Designing a minibinder for a bacterial ubiquinol-cytochrome c chaperone domain-containing protein

Target sequence: MSILRRLFPERDQRAPYRPLYDAIVAEARQPAWYLEGGAPDTVDGRFDMVALVLALVLIRLEAEGVPGRLPSTLLTELFVDDMDGQLRQIGVGDVVVGKHVGRMMSALGGRISAYRAALADGGPLADALGRNLWRGAPPADTGPAEARVRALYAALAAMPADALYAGGMPRL

Starting binder sequence: SEEKKDILFYLAGRFIFYVYQQDEELHKEITKEYNESETPEEIIALIRKFSEKSPELKELGERILKRYEEA

Backbone model:
Amino acid sequence: MSILRRLFPERDQRAPYRPLYDAIVAEARQPAWYLEGGAPDTVDGRFDMVALVLALVLIRLEAEGVPGRLPSTLLTELFVDDMDGQLRQIGVGDVVVGKHVGRMMSALGGRISAYRAALADGGPLADALGRNLWRGAPPADTGPAEARVRALYAALAAMPADALYAGGMPRL
Amino acid sequence: SEEKKDILFYLAGRFIFYVYQQDEELHKEITKEYNESETPEEIIALIRKFSEKSPELKELGERILKRYEEA
């Protein structure tokens, strides 16, 4: 049982958002991010890709204002549950898992802010990806990843929130 | 216990994201202090300090610390 379920045993409000979270993970697993986009095919790189796609969805939900806040919180909790489960599968101890996930959660807000700023006015998206996806080791050609991020960002902006909550992630 | 300590660090991460949702500049401050923290006492102090920044944060911080004490 995950830490979240032990601490918050109330009716699972997160379950309706499972389809959207699964769609976020599915997009983060698309080969294009790794083969053309230069995402590292490592534990950290796969983690950073889920965080990137999640960040784009959370930015989209900001447009909903107050009604988007609870869905954003619940999606983030599903992310925490997923990260807890994945770290346990690779044998990371409970003490190490909590601190590692805590660091990623503390940094998630900074990732969202960086991506939002980079996407406004066509800003320096390669710099945001350099820090948050490539961790200082960008590919020689950053263009494919930038193009895919911008395409997903635009496609999400066009999605009705209700379709998104049902797991209707844009196809690229 | 080690499990109880792990739970506290986990809960602090959630609190930090909630700070982000309310105030991005405050989030920068708490993130720096969190990354410098190593002990449960430091994390408890951090949660209490930032709980005073708004009524919503106070409510969440108190709930987190109560759950930690009961764990």
């Amino acid at each position: 049982m995950s830490i979240l379920r032990r601490l918050f045993p109330e009716r699972d409000q997160r379950a309706p958002y499972r389809p959207l979270y699964d769609a976020i993970v599915a997009e983060a697993r698309q080969p294009a991010w790794y083969l053309e986009g230069g995402a590292p095919d490592t534990v950290d790189g796969r983690f950073d890709m889920v965080a990137l796609v999640l960040a784009l969805v959370l930015i989209r939900l900001e447009a909903e204002g107050v009604p988007g806040r609870l869905p954003s919180t619940l999606l983030t909790e599903l992310f925490v549950d997923d990260m807890d489960g994945q770290l346990r599968q690779i044998g990371v101890g409970d003490v190490v898992v909590g601190k590692h996930v805590g660091r990623m959660m503390s940094a998630l807000g900074g990732r969202i802010s960086a991506y939002r700023a980079a996407l406004a006015d066509g800003g320096p998206l390669a710099d945001a990806l350099g820090r948050n996806l490539w961790r200082g080791a960008p590919p020689a050609d950053t263009g494919p990843a930038e193009a895919r991020v911008r395409a997903l960002y635009a496609a999400l902006a066009a999605m009705p929130a209700d379709a998104l909550y049902a797991g209707g992630m844009p196809r690229l | 216990s080690e499990e109880k300590k792990d739970i506290l660090f986990y809960l602090a991460g959630r609190f930090i994201f909630y700070v982000y949702q309310q105030d991005e500049e405050l989030h920068k401050e708490i993130t720096k202090e969190y990354n410098e923290s190593e002990t449960p006492e430091e994390i408890i102090a951090l949660i209490r300090k930032f709980s005073e920044k708004s009524p919503e944060l106070k409510e969440l911080g108190e709930r987190i610390l109560k759950r930690y004490e009961e764990a």

All structures and binding effects described here, however plausible, are computed predictions rather than measurements.

1. Problem: The starting binder is the first parent, meaning the best design so far. What happens on changing its Glu3 to Gln and Gly13 to Tyr, both in helix 1? Solution: The variant is predicted to bind worse and is dropped. Glu3 has no stable contact, while Gly13 grazes target Gly102, Met105 and Ser106. The variant cannot be placed reliably on the target. A tyrosine may crowd the spot that glycine fits, but neither edit is tested alone.

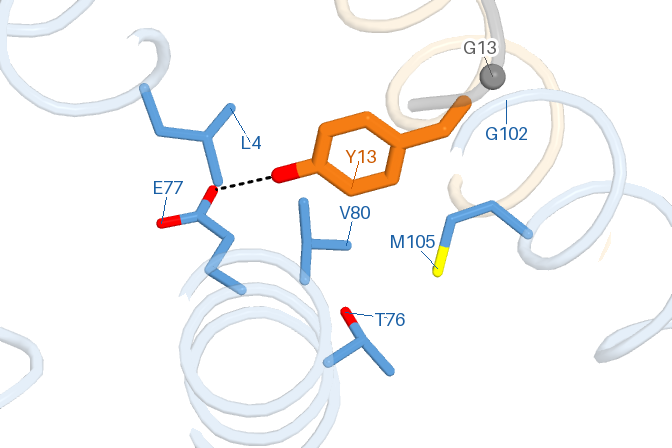
Gly13 to Tyr near target Gly102 and Met105, with the old side chain gray, the new one orange and target residues blue. Dashes in these pictures mark polar contacts in a single prediction; the description keeps to bonds found in a majority of the models.

2. Problem: What about Arg14 to Thr in helix 1 with Glu24 to Arg in helix 2? Solution: Predicted binding is about the same, so the parent stays. Arg14 touches target Phe8 and forms a salt bridge with Glu77, whereas Thr14 touches target Leu4. Arg24 gives up a hydrogen bond to target Ser113 and a salt bridge to Arg116, now a neighboring like charge. Its new pairing with target Glu62 may partly compensate.

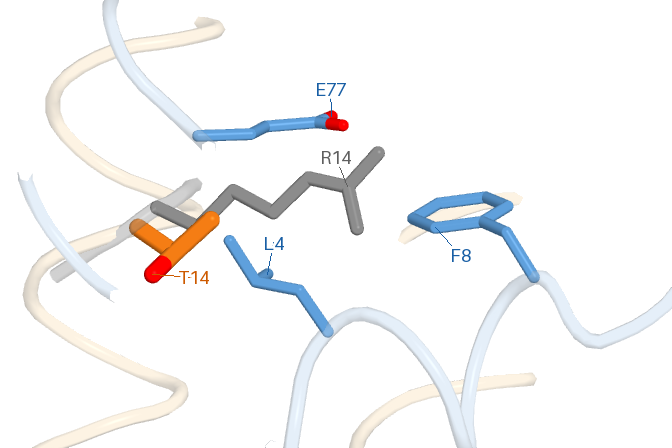
Arg14 to Thr beside target Leu4, Phe8 and Glu77.

3. Problem: How does Tyr20 to Met in helix 1 fare? Solution: It is predicted to bind worse and is not kept. Tyr20 lies against target Gly109 and Ile112 and hydrogen-bonds to Arg116. No dependable complex emerges with methionine, whose flexible chain may be a poor substitute for a flat ring against this helix.

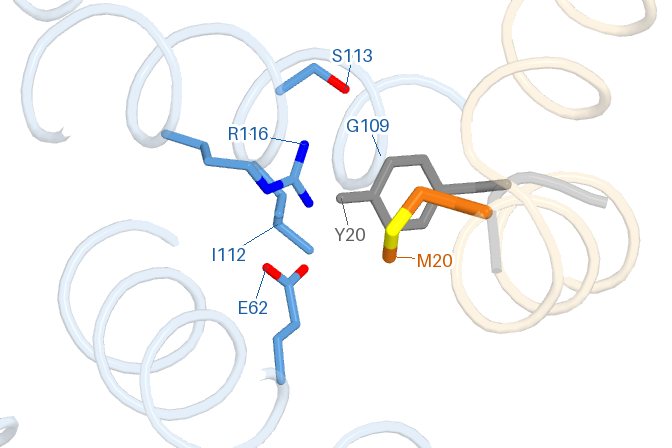
Tyr20 to Met near target Gly109, Ile112 and Arg116.

4. Problem: What follows from Phe17 to Val with Gln21 to Arg, both in helix 1? Solution: Worse binding is predicted, and the parent stands. Phe17 nestles among target Thr76, Met105, Leu108 and Ile112, and Gln21 hydrogen-bonds to target Thr73. The variant's placement is uncertain. Valine may be too small for this largely hydrophobic patch, though the arginine could also be responsible.

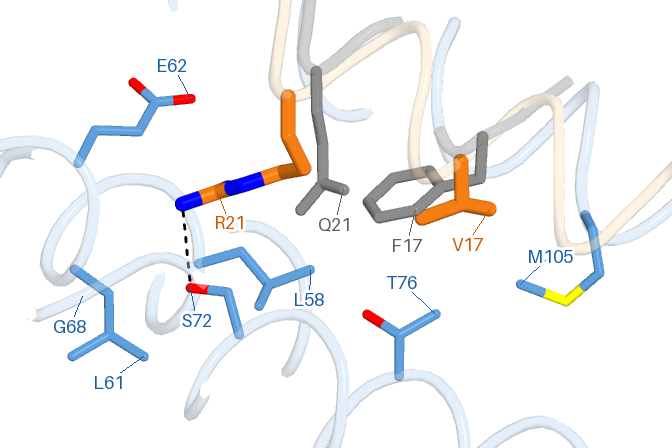
Phe17 to Val and Gln21 to Arg, with target residues including Ser72, Thr76 and Met105.

5. Problem: What does Asp6 to Glu in helix 1 do? Solution: It leaves predicted binding essentially level and is not adopted. Asp6 touches target Val95 and hydrogen-bonds to the backbone of Gly98. The longer glutamate instead touches target Ile3 and forms salt bridges with Arg6 and Arg88, but sits against the negative Asp94. Gains and losses appear to cancel.

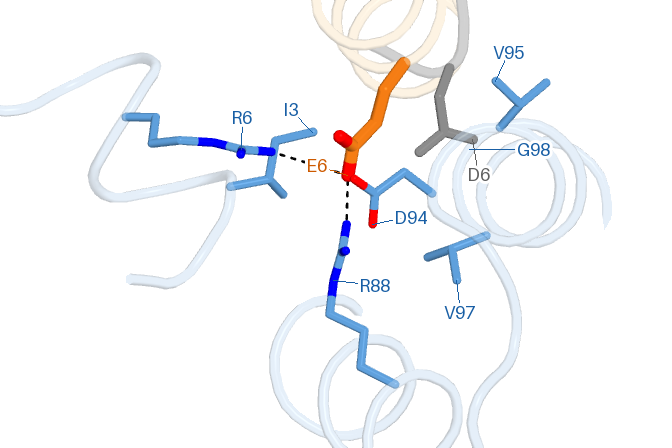
Asp6 to Glu among target Arg6, Arg88, Asp94 and Gly98.

6. Problem: How does Arg14 to Tyr compare with the parent? Solution: This variant is predicted to bind better and becomes the parent. Tyrosine replaces the salt bridge to target Glu77 with a hydrogen bond and touches Met105 instead of Phe8. Binder Asp6 and Tyr10 also gain hydrogen bonds to the target backbone. A ring with a polar tip plausibly suits this partly greasy, partly charged site.

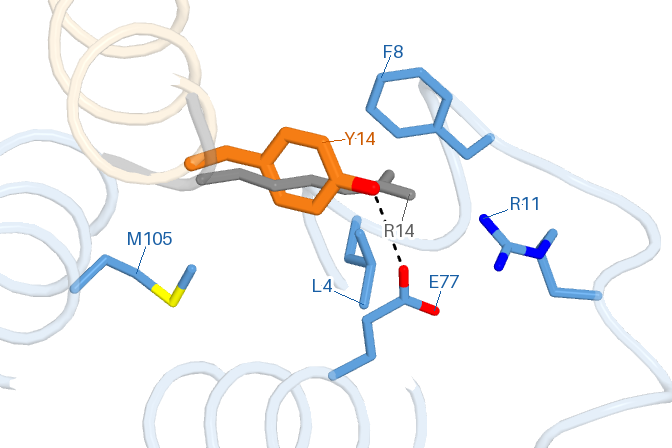
Arg14 to Tyr beside target Phe8, Glu77 and Met105.

7. Problem: What comes of Phe9 to Arg with Tyr18 to Val, both in helix 1? Solution: The pair is predicted to bind far better, and both edits carry forward. Phe9 rests on target Lys99, whereas Arg9 only brushes that area. Neither residue at binder position 18 makes a lasting contact. Elsewhere, binder Tyr10 gains a hydrogen bond to target Asp84 and binder Leu11 meets target Ile3, but other contacts vanish. These shifts do not readily explain so large a gain.

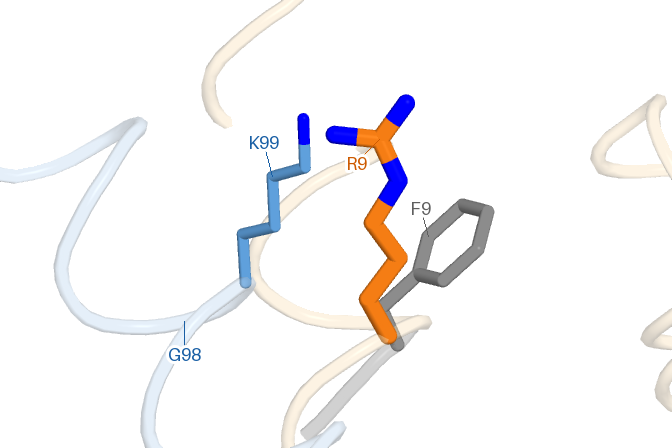
Phe9 to Arg near target Gly98 and Lys99.

8. Problem: What if Tyr10 to Glu in helix 1 accompanies Arg67 to Glu in helix 4? Solution: Predicted binding hardly changes, and the parent remains. Glu10 retains contact with target Gly98 and Val101, loses Ile3, Leu4 and Val80, and puts a like charge beside Asp84. Glu67 turns a like-charge encounter with target Arg6 into a salt bridge. The effects may offset each other, or both may be small.

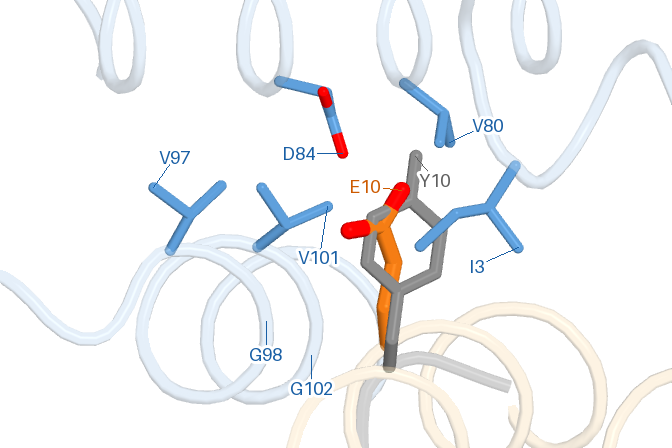
Tyr10 to Glu near target Ile3, Val80, Asp84 and Val101.

9. Problem: How do Tyr14 to Phe and Glu24 to Met fare together? Solution: The variant is predicted to bind far worse and is discarded. The edits remove the hydroxyl that bonds to target Glu77 and the charge that pairs with target Arg116, and no reliable binding arrangement is found. Either loss could matter.

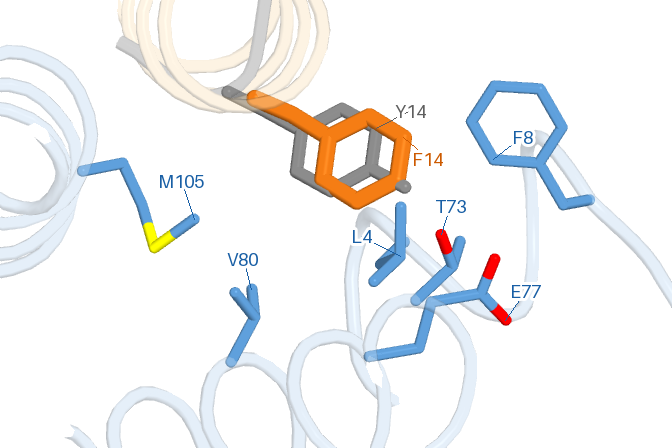
Tyr14 to Phe beside target Leu4, Glu77 and Met105.

10. Problem: What if Tyr10 to Glu is paired with His27 to Tyr in helix 2? Solution: Better binding is predicted, making this the new parent. His27 touches target Gly109; Tyr27 also covers target Gly110 and hydrogen-bonds to the backbone of Ser106 and Gly110. Glu10 again lies near target Asp84, but forms a backbone-to-backbone hydrogen bond with Gly98, while binder Asp6 gains a bond to the backbone of target Val97. Glycines leave the target's backbone accessible, which may suit Tyr27, but neither edit's share is isolated.

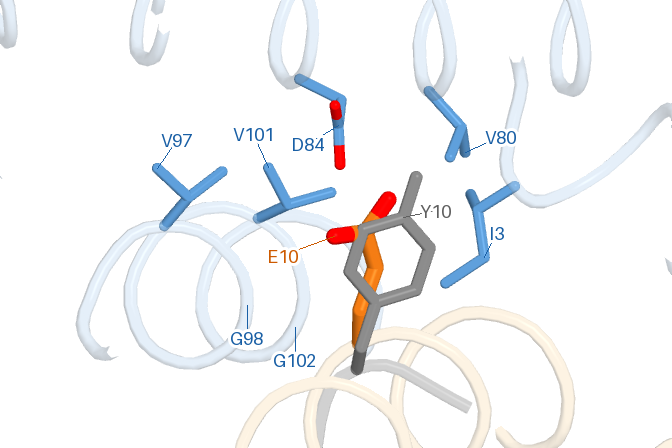
Tyr10 to Glu near target Asp84, Gly98 and Val101.

11. Problem: What is the effect of Asp6 to Tyr with Tyr14 to His? Solution: Predicted binding is far worse, so neither is kept. In the parent, Asp6 hydrogen-bonds to the backbone of target Val97, Gly98 and Lys99. Tyr6 merely leans on target Asp94 and Gly98. His14 still touches target Leu4 and Glu77 but lacks the hydrogen bond. Lost bonds at either site could account for the drop.

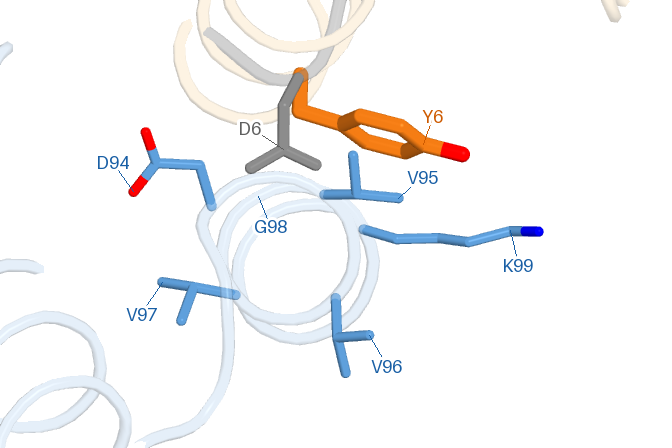
Asp6 to Tyr beside target Asp94 through Lys99.

12. Problem: What about Asp6 to Asn? Solution: This variant is predicted to bind worse and is set aside. Asparagine is similar in size but neutral, and of the backbone bonds it keeps only that to target Gly98. Binder Glu10 also loses its backbone bond. Negative charge probably suits this site, where a target helix begins and arginines lie nearby, which fits the earlier tolerance of glutamate.

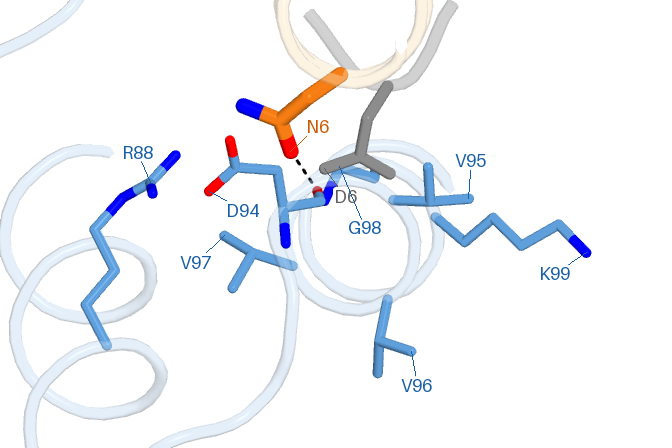
Asp6 to Asn near target Arg88, Val97, Gly98 and Lys99.

13. Problem: How does the binder respond to Arg9 to Phe with Glu10 to Lys? Solution: It is predicted to bind worse, and the parent holds. Lys10 forms a salt bridge with target Asp84 but approaches the positive Arg88. Binder positions 6, 9 and 10 lose hydrogen bonds to the backbone of target Val97, Val95 and Gly98, respectively. New charge pairing apparently does not make up for this.

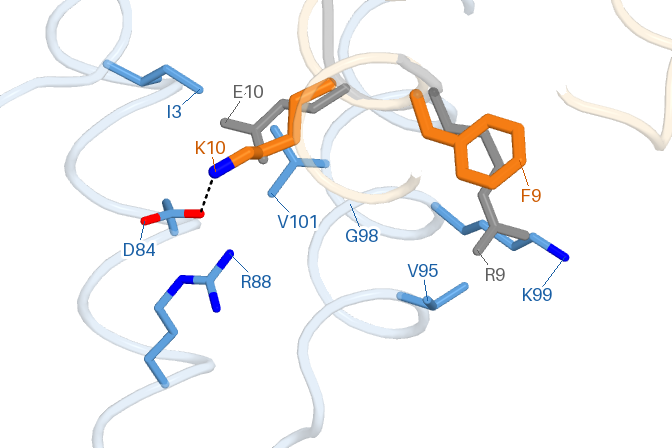
Arg9 to Phe and Glu10 to Lys near target Asp84, Arg88, Val95 and Lys99.

14. Problem: What happens with Glu10 to His plus Arg63 to Glu in helix 4? Solution: Far worse binding is predicted, and both edits are dropped. Arg63 rests on target Leu7 and Phe8, bonds to the Leu7 backbone and pairs with the target's own Glu10. Reversing its charge could cause repulsion, but there is no trustworthy complex to inspect, and the histidine may contribute.

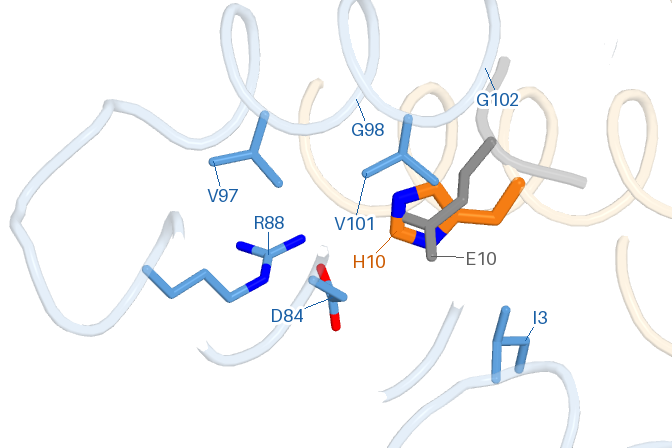
Binder Glu10 to His near target Asp84, Gly98 and Val101.

15. Problem: What do Leu11 to Arg in helix 1 and Leu60 to Tyr in helix 4 produce? Solution: The variant is predicted to bind far worse, leaving the parent in place. Leu11 contacts target Ile3 and Leu7, and Leu60 contacts target Phe8. Added charge or bulk may disrupt this hydrophobic cluster, although the variant's position is too uncertain to tell.

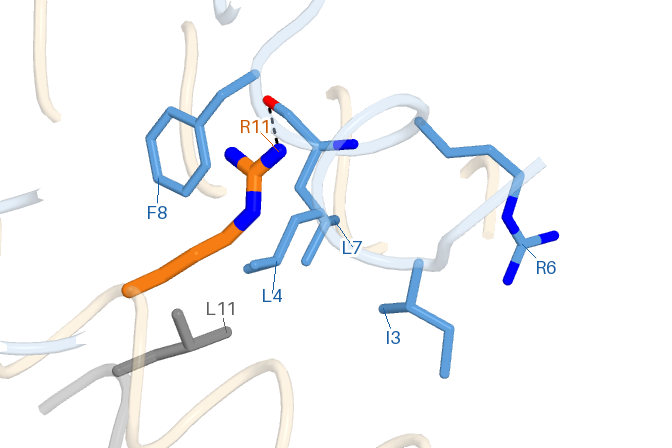
Leu11 to Arg among target Ile3, Leu7 and Phe8.

16. Problem: How does Tyr20 to Met fare alongside Arg67 to Glu? Solution: The combination is predicted to bind far worse and is rejected. Glu67 could relieve repulsion from target Arg6, but the ring against target Gly109 and Ile112 is gone. As with Met20 alone, no convincing complex results, so that edit is a likely contributor.

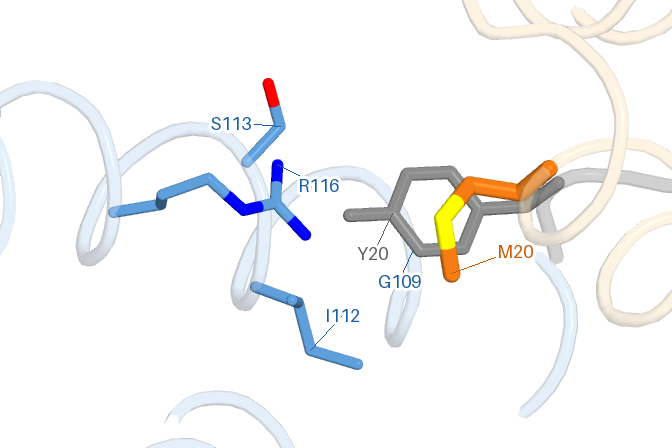
Tyr20 to Met beside target Gly109, Ile112, Ser113 and Arg116.

17. Problem: What results from Asp6 to Thr with Gly13 to Thr? Solution: Binding is predicted to be far worse, and the parent stays. The variant has no well-defined placement. Thr6 lacks aspartate's charge, and Thr13 adds a branched side chain close to the target helix; either might be the cause.

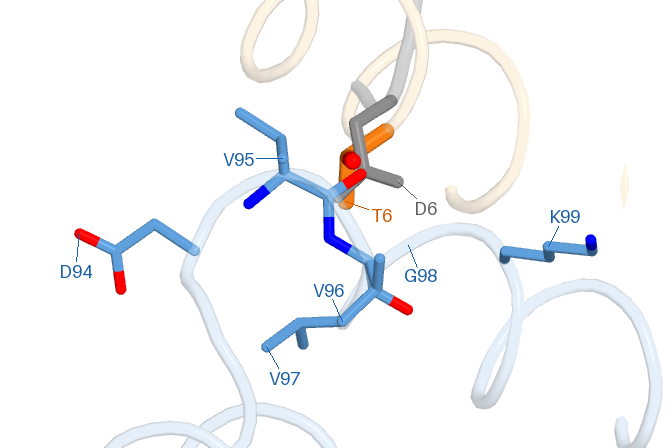
Asp6 to Thr, with the variant laid onto the parent's pose, beside target Asp94 through Lys99.

18. Problem: What does Tyr20 to Phe do? Solution: It is predicted to bind about as well as the parent, which is retained. Phe20 loses the hydrogen bond to target Arg116 but still lies on Gly109 and Ile112. Together with the methionine variants, this suggests that the ring matters more than the hydroxyl.

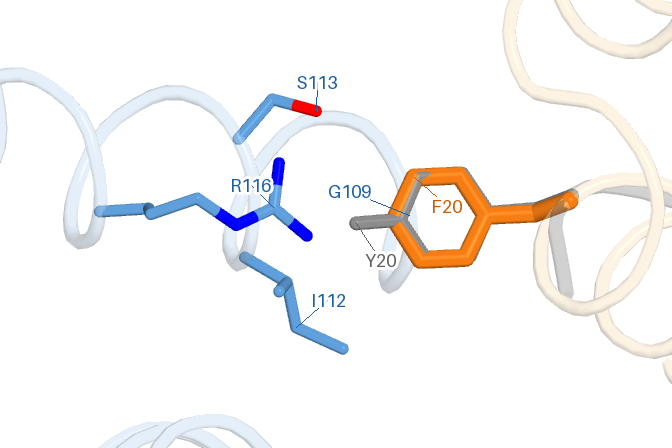
Tyr20 to Phe beside target Gly109, Ile112 and Arg116.

The best design is variant 10, which is predicted to bind far better than the starting binder and has a confidently modelled interface. It carries Phe9 to Arg, Tyr10 to Glu, Arg14 to Tyr, Tyr18 to Val and His27 to Tyr.

Final binder sequence: SEEKKDILRELAGYFIFVVYQQDEELYKEITKEYNESETPEEIIALIRKFSEKSPELKELGERILKRYEEA

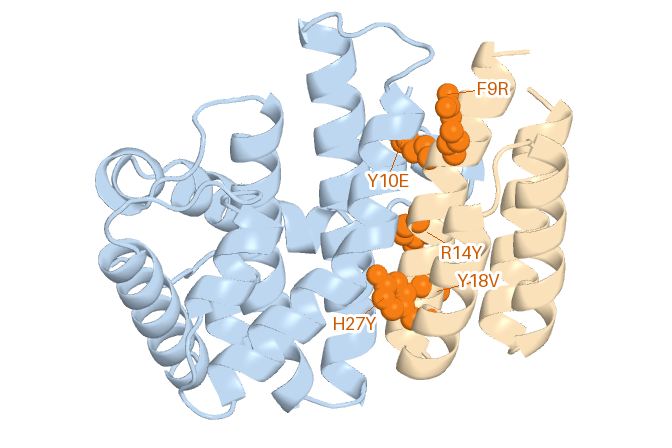
The final complex, with the target pale blue, the binder pale orange and side chains that differ from the start as orange spheres.

The predictions favor an interface carried by binder helix 1, with support from helices 2 and 4. Single edits give the clearest guidance: a negative side chain at position 6 by the start of the target helix at Val97, tyrosine at 14 against target Glu77, and an aromatic ring at 20 over target Gly109 and Ile112. Arg9 with Val18, and Glu10 with Tyr27, are favored as pairs.

Less directly, the predictions favor keeping binder Gly13 small, Leu11, Phe17 and Leu60 hydrophobic, and Arg63 positive. They discourage neutralizing position 6, removing the ring at 20, and trading hydrogen bonds to the target backbone for new salt bridges, an exchange that brings no predicted gain here.